# Side-chain swaps in a minibinder against a Stenotrophomonas I78 family protein

## The target and its site

The target was a peptidase inhibitor I78 family protein from Stenotrophomonas, or possibly one domain of it. Its binding site comprised a helical face, a neighbouring strand and the loops around them. The binder was a helical miniprotein of 76 residues.

Target sequence: MTACATPPPGNGNTPPLAAPAEAGDYNCEKADLSEYKGQQSSPELLEQARRKANARHVRVVKPGMAVTMDYRIDRLTVMLDESGRIDSISCG

Starting binder sequence: SRRLIRRVRRLLEEYLSSGFVDVIIEGLERMYREGPVSSREAERRLRRWIEEMEPLSDRERRELYRRLRRILEANN

Structure prediction before any mutation:
């Protein structure tokens, strides 16, 4: 019968996580972004939303664009309608 | 606000996604509609928008800004 085979944690000699430097402290959160739905997109509006969400990047998706289904914890994704107004806005 | 907008769009599409380019171009068009804008002021606004999003490496940003200035200056 083997009990726990986990080695003990190191004394601060644990290798650091290999995180990208640019993505260090950004973690997009579900701030209340509902106020942006229906508004005309603009660079100023997207910048404000990016900062409110603590995101590092903004991806803007138009109707009919093929988008990857990847998830980025530091990215704000903005979906536009055919008129260029914000249809949805969320982290990912 | 003329063929300038088309040239700027083509340049930005080399570095940025088309969705983001559309947002920037719409902002630039609105800026020109709201009043006269010097080429230097347009450049400042475009740089600020691009830098605050920070999607590019330092090298890519320098190349983009140099080419952007050239387009804006050639517009007369």
């Amino acid at each position: 019968m083997t009990a726990c085979a986990t080695p003990p944690p190191g004394n601060g000699n644990t290798p650091p996580l290999a995180a990208p430097a640019e993505a260090g402290d950004y973690n997009c959160e579900k701030a209340d972004l509902s106020e942006y739905k229906g508004q005309q997109s603009s660079p100023e509006l997207l910048e404000q939303a990016r900062r409110k969400a603590n995101a590092r990047h903004v991806r803007v998706v138009k109707p009919g664009m093929a988008v990857t289904m990847d998830y980025r914890i530091d990215r704000l994704t903005v979906m536009l309608d055919e008129s260029g107004r914000i249809d949805s806005i969320s982290c990912g | 606000s003329r063929r300038l907008i088309r040239r700027v769009r083509r340049l930005l599409e080399e570095y940025l996604s088309s969705g983001f380019v559309d947002v920037i171009i719409e902002g630039l068009e609105r800026m020109y509609r709201e009043g006269p804008v010097s080429s230097r002021e347009a450049e400042r606004r475009l740089r600020r928008w691009i830098e605050e999003m920070e999607p590019l490496s330092d090298r890519e940003r320098r190349e983009l800004y140099r080419r952007l200035r050239r387009i804006l200056e050639a517009n007369n």

Every structure and every effect on binding came from a predictive model's assessment of the interface, and none was measured.

In the starting design, binder V23 on helix 2 rested against target S42, P43, L46 and V60. On the same helix, D22 formed a salt bridge with target K62, and R30 formed another with target E44. On helix 3, binder W49 lay against target P43 and E44, while binder E52 met target E47 and hydrogen-bonded to R50 through a backbone group. Binder M53, in the following loop, touched target L46 and V58.

Each trial was made from the best design so far and compared with it. All swaps were in the binder.

## The end of helix 3

Trial 1 made the swap E54A, and the variant was expected to be a weaker binder. Binder E54, in the loop after helix 3, had only grazed target H57, yet with alanine the model could not place the binder with confidence. So faint a contact did not explain the loss, and the glutamate was kept.

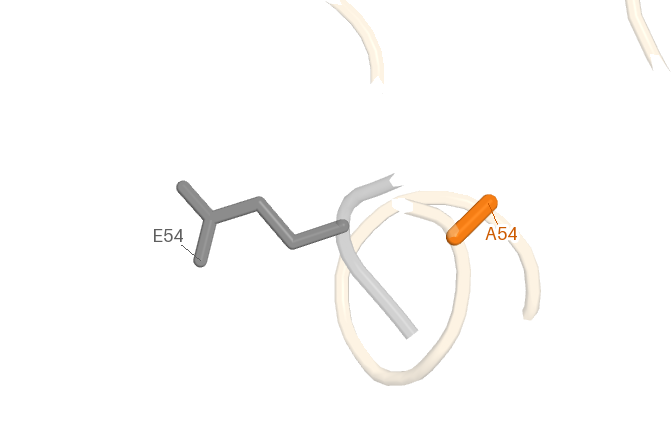
E54A laid onto the earlier pose, with the old side chain gray and the new one orange; target residues, blue in these close-ups, are too distant to be drawn here. Only one of the repeated predictions is pictured each time, with dashes for its possible hydrogen bonds; the text follows the consensus of the predictions, so the two can differ.

Trial 2 introduced E52F, which was expected to enhance affinity. The glutamate had placed its negative charge close to that of target E47. Phenylalanine lay against target L46, E47, R50 and V58, and its backbone hydrogen-bonded to the backbone of V58, although binder W49 lost contact with target E44. The gain probably came from replacing a repulsive charge with a nonpolar group that fitted between the target's helix and strand. This variant became the best design so far, and F52 was carried forward.

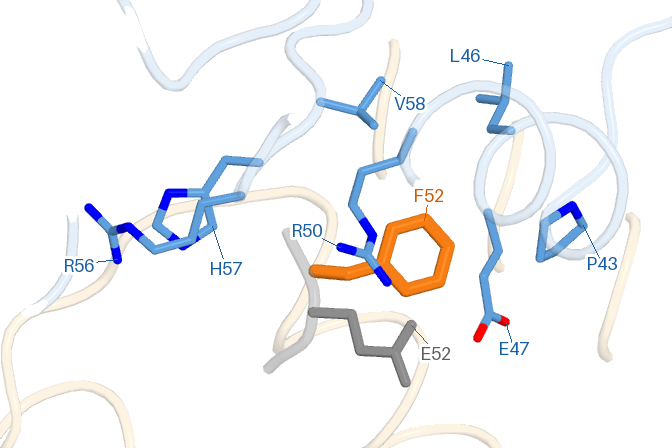
E52F, with the old binder laid onto the new pose, among target P43, L46, E47, R50, R56, H57 and V58.

## Helices 1 and 2

Trial 3 tested E13R, and computed binding stayed about the same. Neither side chain at this helix 1 position held a steady contact with the target, which probably explained why a charge reversal mattered so little. Binder E26 gained a hydrogen bond to target Q40 without evident benefit, and the swap was not retained.

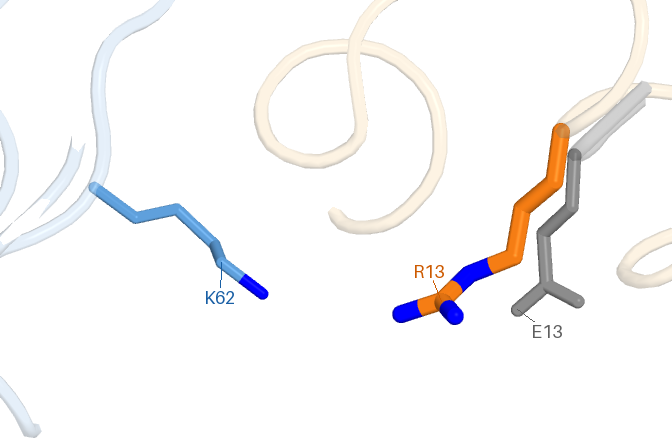
E13R, shown with target K62.

Trial 4 combined G19H and G27P. The predicted effect was strongly negative, and the pair was dropped. Both glycines were in helix 2, with G19 lightly touching target V60, K62 and M65, and G27 lightly touching target P43. The variant had no reliable pose. Histidine may have crowded the target, and proline, which lacks a backbone amide hydrogen, may have distorted the helix, but the trial could not separate these effects.

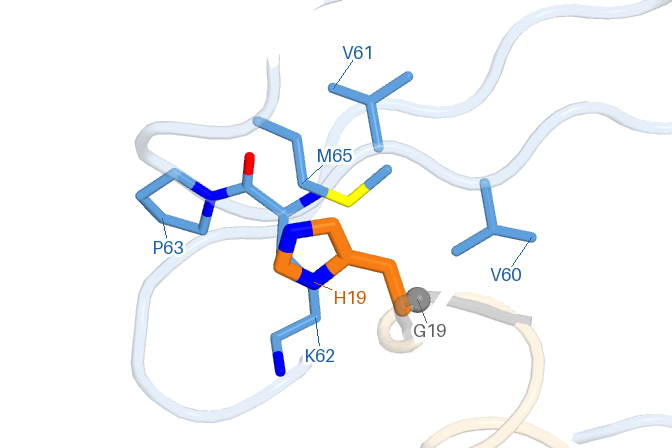
G19H laid onto the earlier pose, near target V60, V61, K62, P63 and M65.

With V23F and R30V in trial 5, the binder was far less likely to bind, by the model. Binder V23 had been enclosed by target S42, P43, L46 and V60, and R30 had paired with target E44. After the swaps, the binder's placement became uncertain. A phenyl ring may have been too large for the valine's space, although the accompanying loss of the arginine prevented firm attribution. Neither swap was kept.

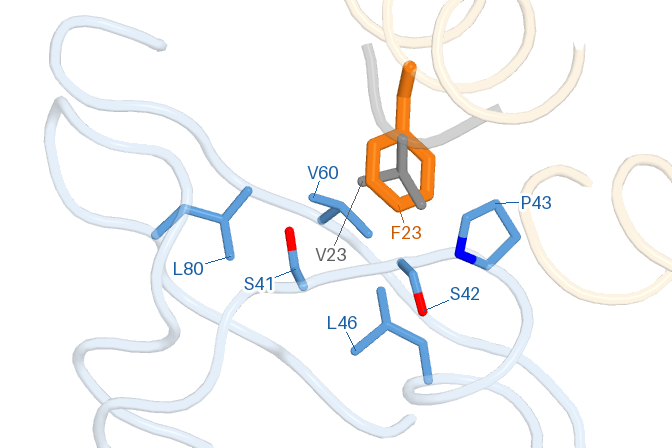
V23F, shown with target S41, S42, P43, L46, V60 and L80.

Trial 6 paired D22E on helix 2 with W49D on helix 3, and computed binding went down sharply. Binder D22 had formed the salt bridge to target K62, and W49 had covered target P43. No dependable pose remained. Glutamate preserved the charge at position 22, whereas aspartate at 49 replaced a large aromatic surface with a negative charge near target E44 and E47. The latter seemed the harsher change, but it was not tested alone. Both were discarded.

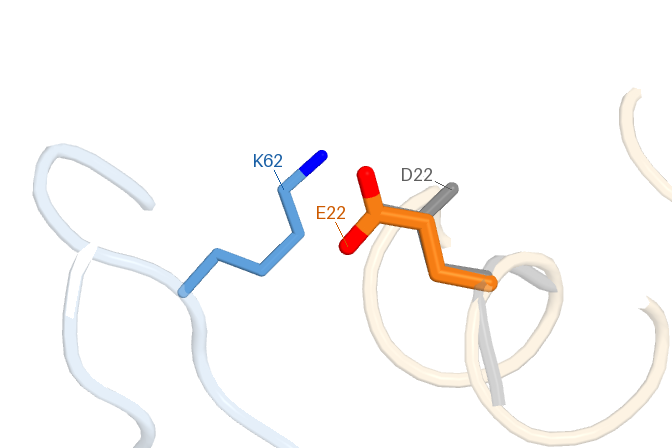
D22E laid onto the earlier pose, beside target K62.

## The rim of the interface

The swaps R48M and P55A in trial 7 were expected to reduce affinity. Binder R48, on helix 3, had formed a salt bridge with target E47 while lying near the like charge of target R51; methionine made no lasting contact. In the loop, binder P55 had rested on target H57, which alanine only brushed. These lost contacts accompanied the decline but were not shown to cause it. The best design so far was unchanged.

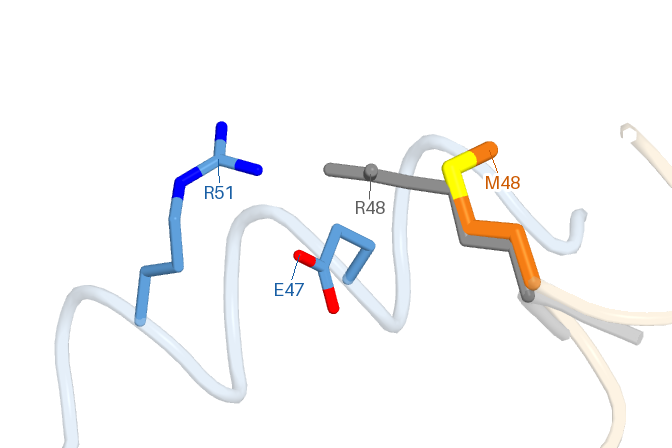
R48M, shown with target E47 and R51.

Trial 8 made the swap D58E, and the predicted effect was neutral. This helix 4 position had no steady contact with the target as either aspartate or glutamate, and its charge was conserved. Binder E54 came to lie against target R59 with no apparent advantage. The variant was not adopted.

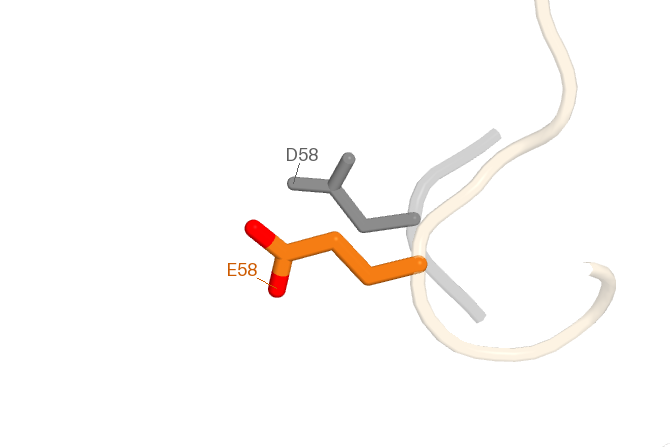
D58E, with no target residue near enough to be drawn.

After E14R in trial 9, the binder was about as likely to bind as before, by the model. Like its neighbour at position 13, this helix 1 residue did not steadily engage the target before or after the swap. Its charge appeared to matter little, and E14 was retained.

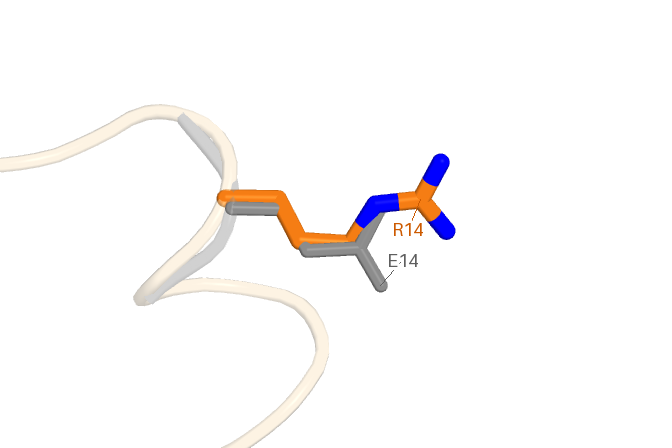
E14R, with the old binder laid onto the new pose and no target residue close enough to appear.

Trial 10 joined D22N with E51L and gave a variant expected to be a weaker binder. The neutral asparagine lost the salt bridge to target K62 and only skimmed that lysine. Binder position 51, on helix 3, remained in faint contact with target H57. Elsewhere, binder S17 gained a hydrogen bond to the backbone of target V60, while binder V23 lost contact with that residue. Losing the charge pair was a plausible cause, though E51L may have contributed. The pair was set aside.

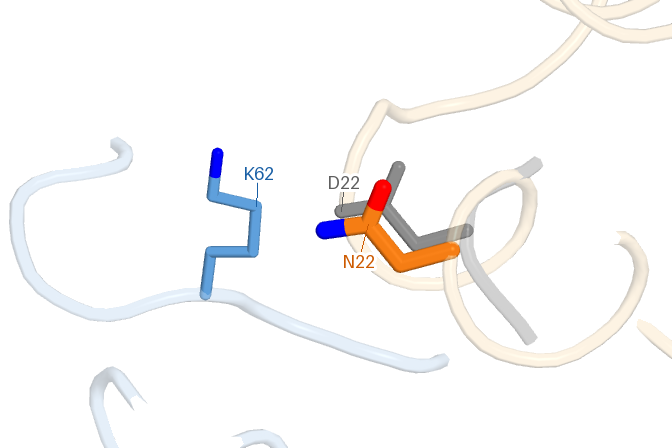
D22N, shown with target K62.

## Contacts along the target's helix and strand

Trial 11 tested G27D alone, and the predicted effect was strongly negative. Where the helix 2 glycine had only just reached target P43, aspartate pressed against it and brought a negative charge close to target E44. Binder V23 also lost contact with target V60. Added bulk and repulsion probably disturbed the seating of helix 2. Together with the earlier proline variant, this suggested a close approach best suited to glycine, which was kept.

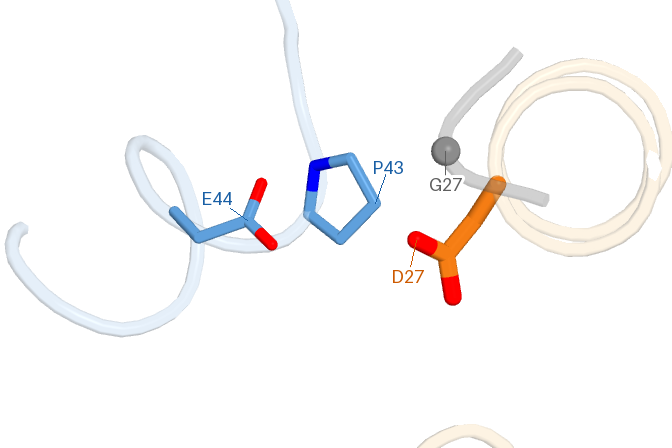
G27D, shown with target P43 and E44.

In trial 12, R30S and F52I together left computed binding essentially level. Serine gave up the salt bridge to target E44. Isoleucine kept the contacts with target E47 and R50 and the backbone hydrogen bond to V58, but no longer packed against L46 or V58. Unless the swaps offset each other, the R30 salt bridge was dispensable and position 52 did not require an aromatic ring. This also pointed to V23F as the likelier problem in trial 5. The best design so far kept R30 and F52.

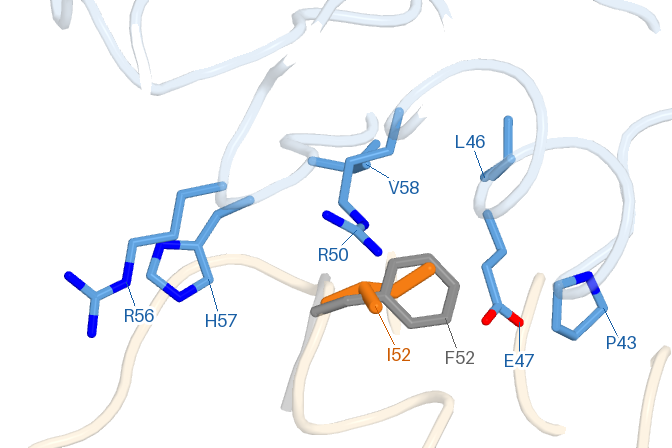
F52I among target P43, L46, E47, R50, R56, H57 and V58.

P55E, in trial 13, was expected to leave affinity largely unchanged. The proline's contact with target H57 disappeared, as did the salt bridge between binder R48 and target E47. Neither interaction therefore seemed essential, and their loss was an insufficient explanation for trial 7. The swap was not carried forward.

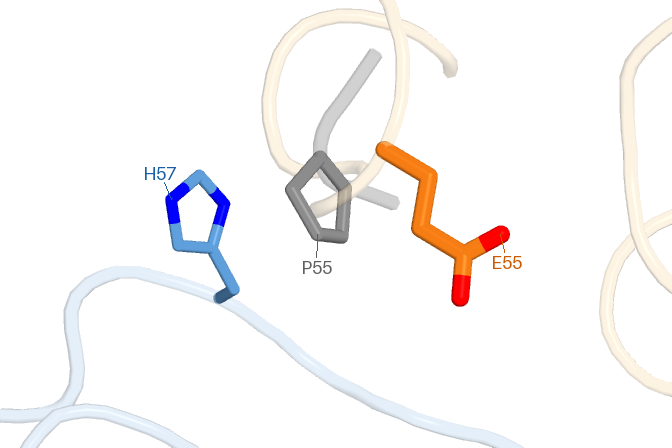
P55E, shown with target H57.

Trial 14 combined G19L and R30L, and the variant was expected to be a much weaker binder. Binder G19 had sat just within reach of target V60, K62 and M65, and R30 had paired with target E44. With the leucines, the model found no trustworthy pose. Because R30 had been replaced without evident cost in trial 12, crowding at position 19 was the likelier cause. That reading also fitted G19H, although neither swap at 19 was isolated. Both leucines were rejected.

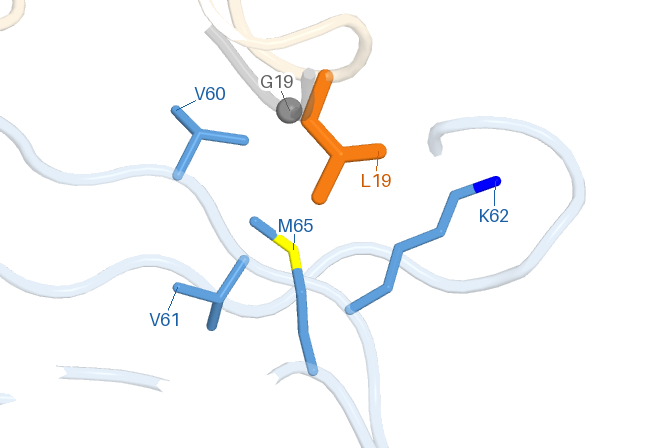
G19L, shown with target V60, V61, K62 and M65.

With E54N in trial 15, computed binding went down. The loop glutamate had lightly touched target H57 and V58, and asparagine brushed only H57. The contacts again explained little. Since both alanine and asparagine removed a negative charge, E54 may have offered a longer-range attraction to basic target residues such as R59. It stayed in the design.

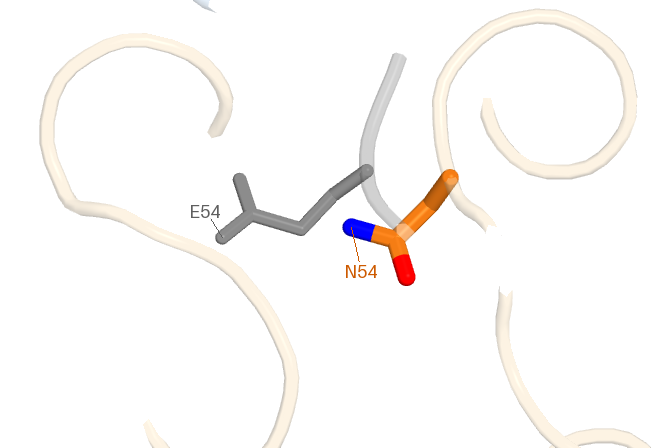
E54N, with no target residue close enough to be shown.

Trial 16 introduced E51D, and the predicted effect was negligible. Both acidic side chains made only slight contact with target H57. Binder F20 gained contact with target R59, and binder M53 formed a backbone hydrogen bond with target V58, but these additions brought no clear predicted benefit. E51 was kept.

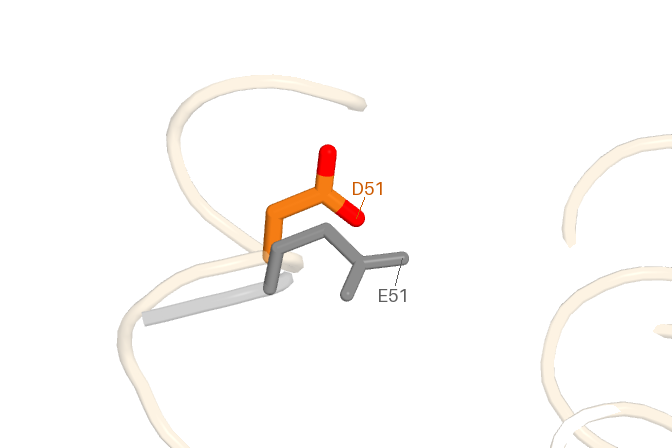
E51D, with no target residue within drawing distance.

The swaps V23L and F52Y in trial 17 were expected to reduce affinity greatly. Leucine still met target S42, P43 and L46, but lost V60 and reached S41 instead. Tyrosine retained the contact with target R50 and the backbone hydrogen bond to V58, while losing its packing against L46, E47 and V58. Both central positions had become larger, and they probably no longer fitted the nonpolar surface between helix and strand. Their separate effects were unknown, and neither was adopted.

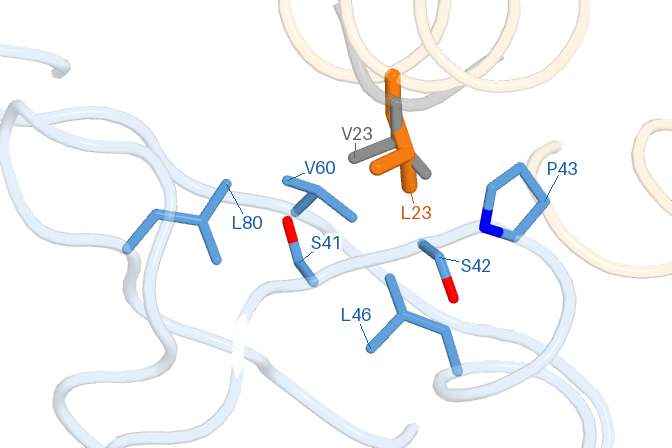
V23L among target S41, S42, P43, L46, V60 and L80.

Trial 18 paired F20V with D58E, and the variant was far more likely to bind, by the model. On helix 2, phenylalanine had made only glancing contact with target V60, whereas valine packed against it. Binder position 58 still had no steady target contact. Since D58E alone had been neutral on the same background in trial 8, F20V probably supplied the gain, with its compact side chain fitting the strand more closely. Both swaps were carried forward.

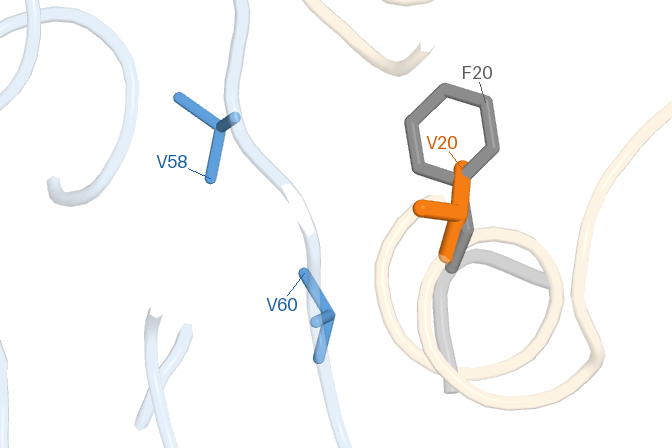
F20V, shown with target V58 and V60.

## The final design

The best design overall came from trial 18 and differed from the start by F20V, E52F and D58E. It was expected to be a much stronger binder than the starting design, and its interface was predicted with confidence.

Final binder sequence: SRRLIRRVRRLLEEYLSSGVVDVIIEGLERMYREGPVSSREAERRLRRWIEFMEPLSERERRELYRRLRRILEANN

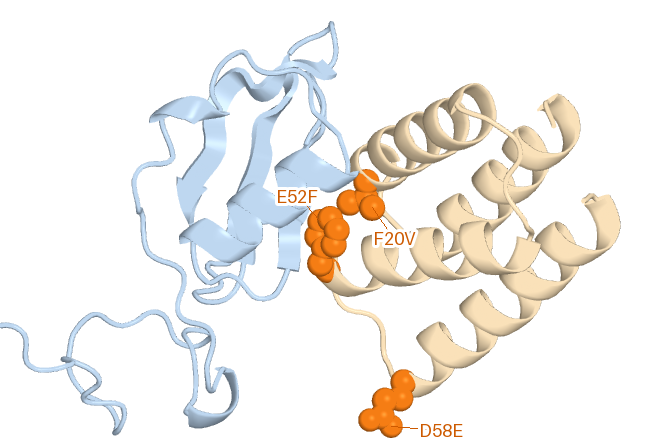
The final complex, with the target pale blue, the binder pale orange and the side chains that differ from the start as orange spheres.

## What the target wants from a binder

The predictions favored close nonpolar packing on target P43, L46, V58 and V60. Binder positions 20, 23 and 52 carried most of this interface, supported by W49 over target P43. Valine suited both 20 and 23. Position 52 favored a hydrophobic residue, phenylalanine or possibly isoleucine, with its backbone hydrogen-bonded to target V58.

Around this core, the predictions favored glycine at binder positions 19 and 27, an aspartate at 22 facing target K62, and a glutamate at 54, whose role remained unexplained. The salt bridges from binder R30 and R48 and the contact from P55 appeared less important, while positions 13, 14 and 58 tolerated the swaps tried.

The model argued against placing acidic side chains next to target E44 or E47. It also disfavored added bulk at binder positions 19, 23 and 27 and tyrosine at 52, although most of that evidence came from paired swaps.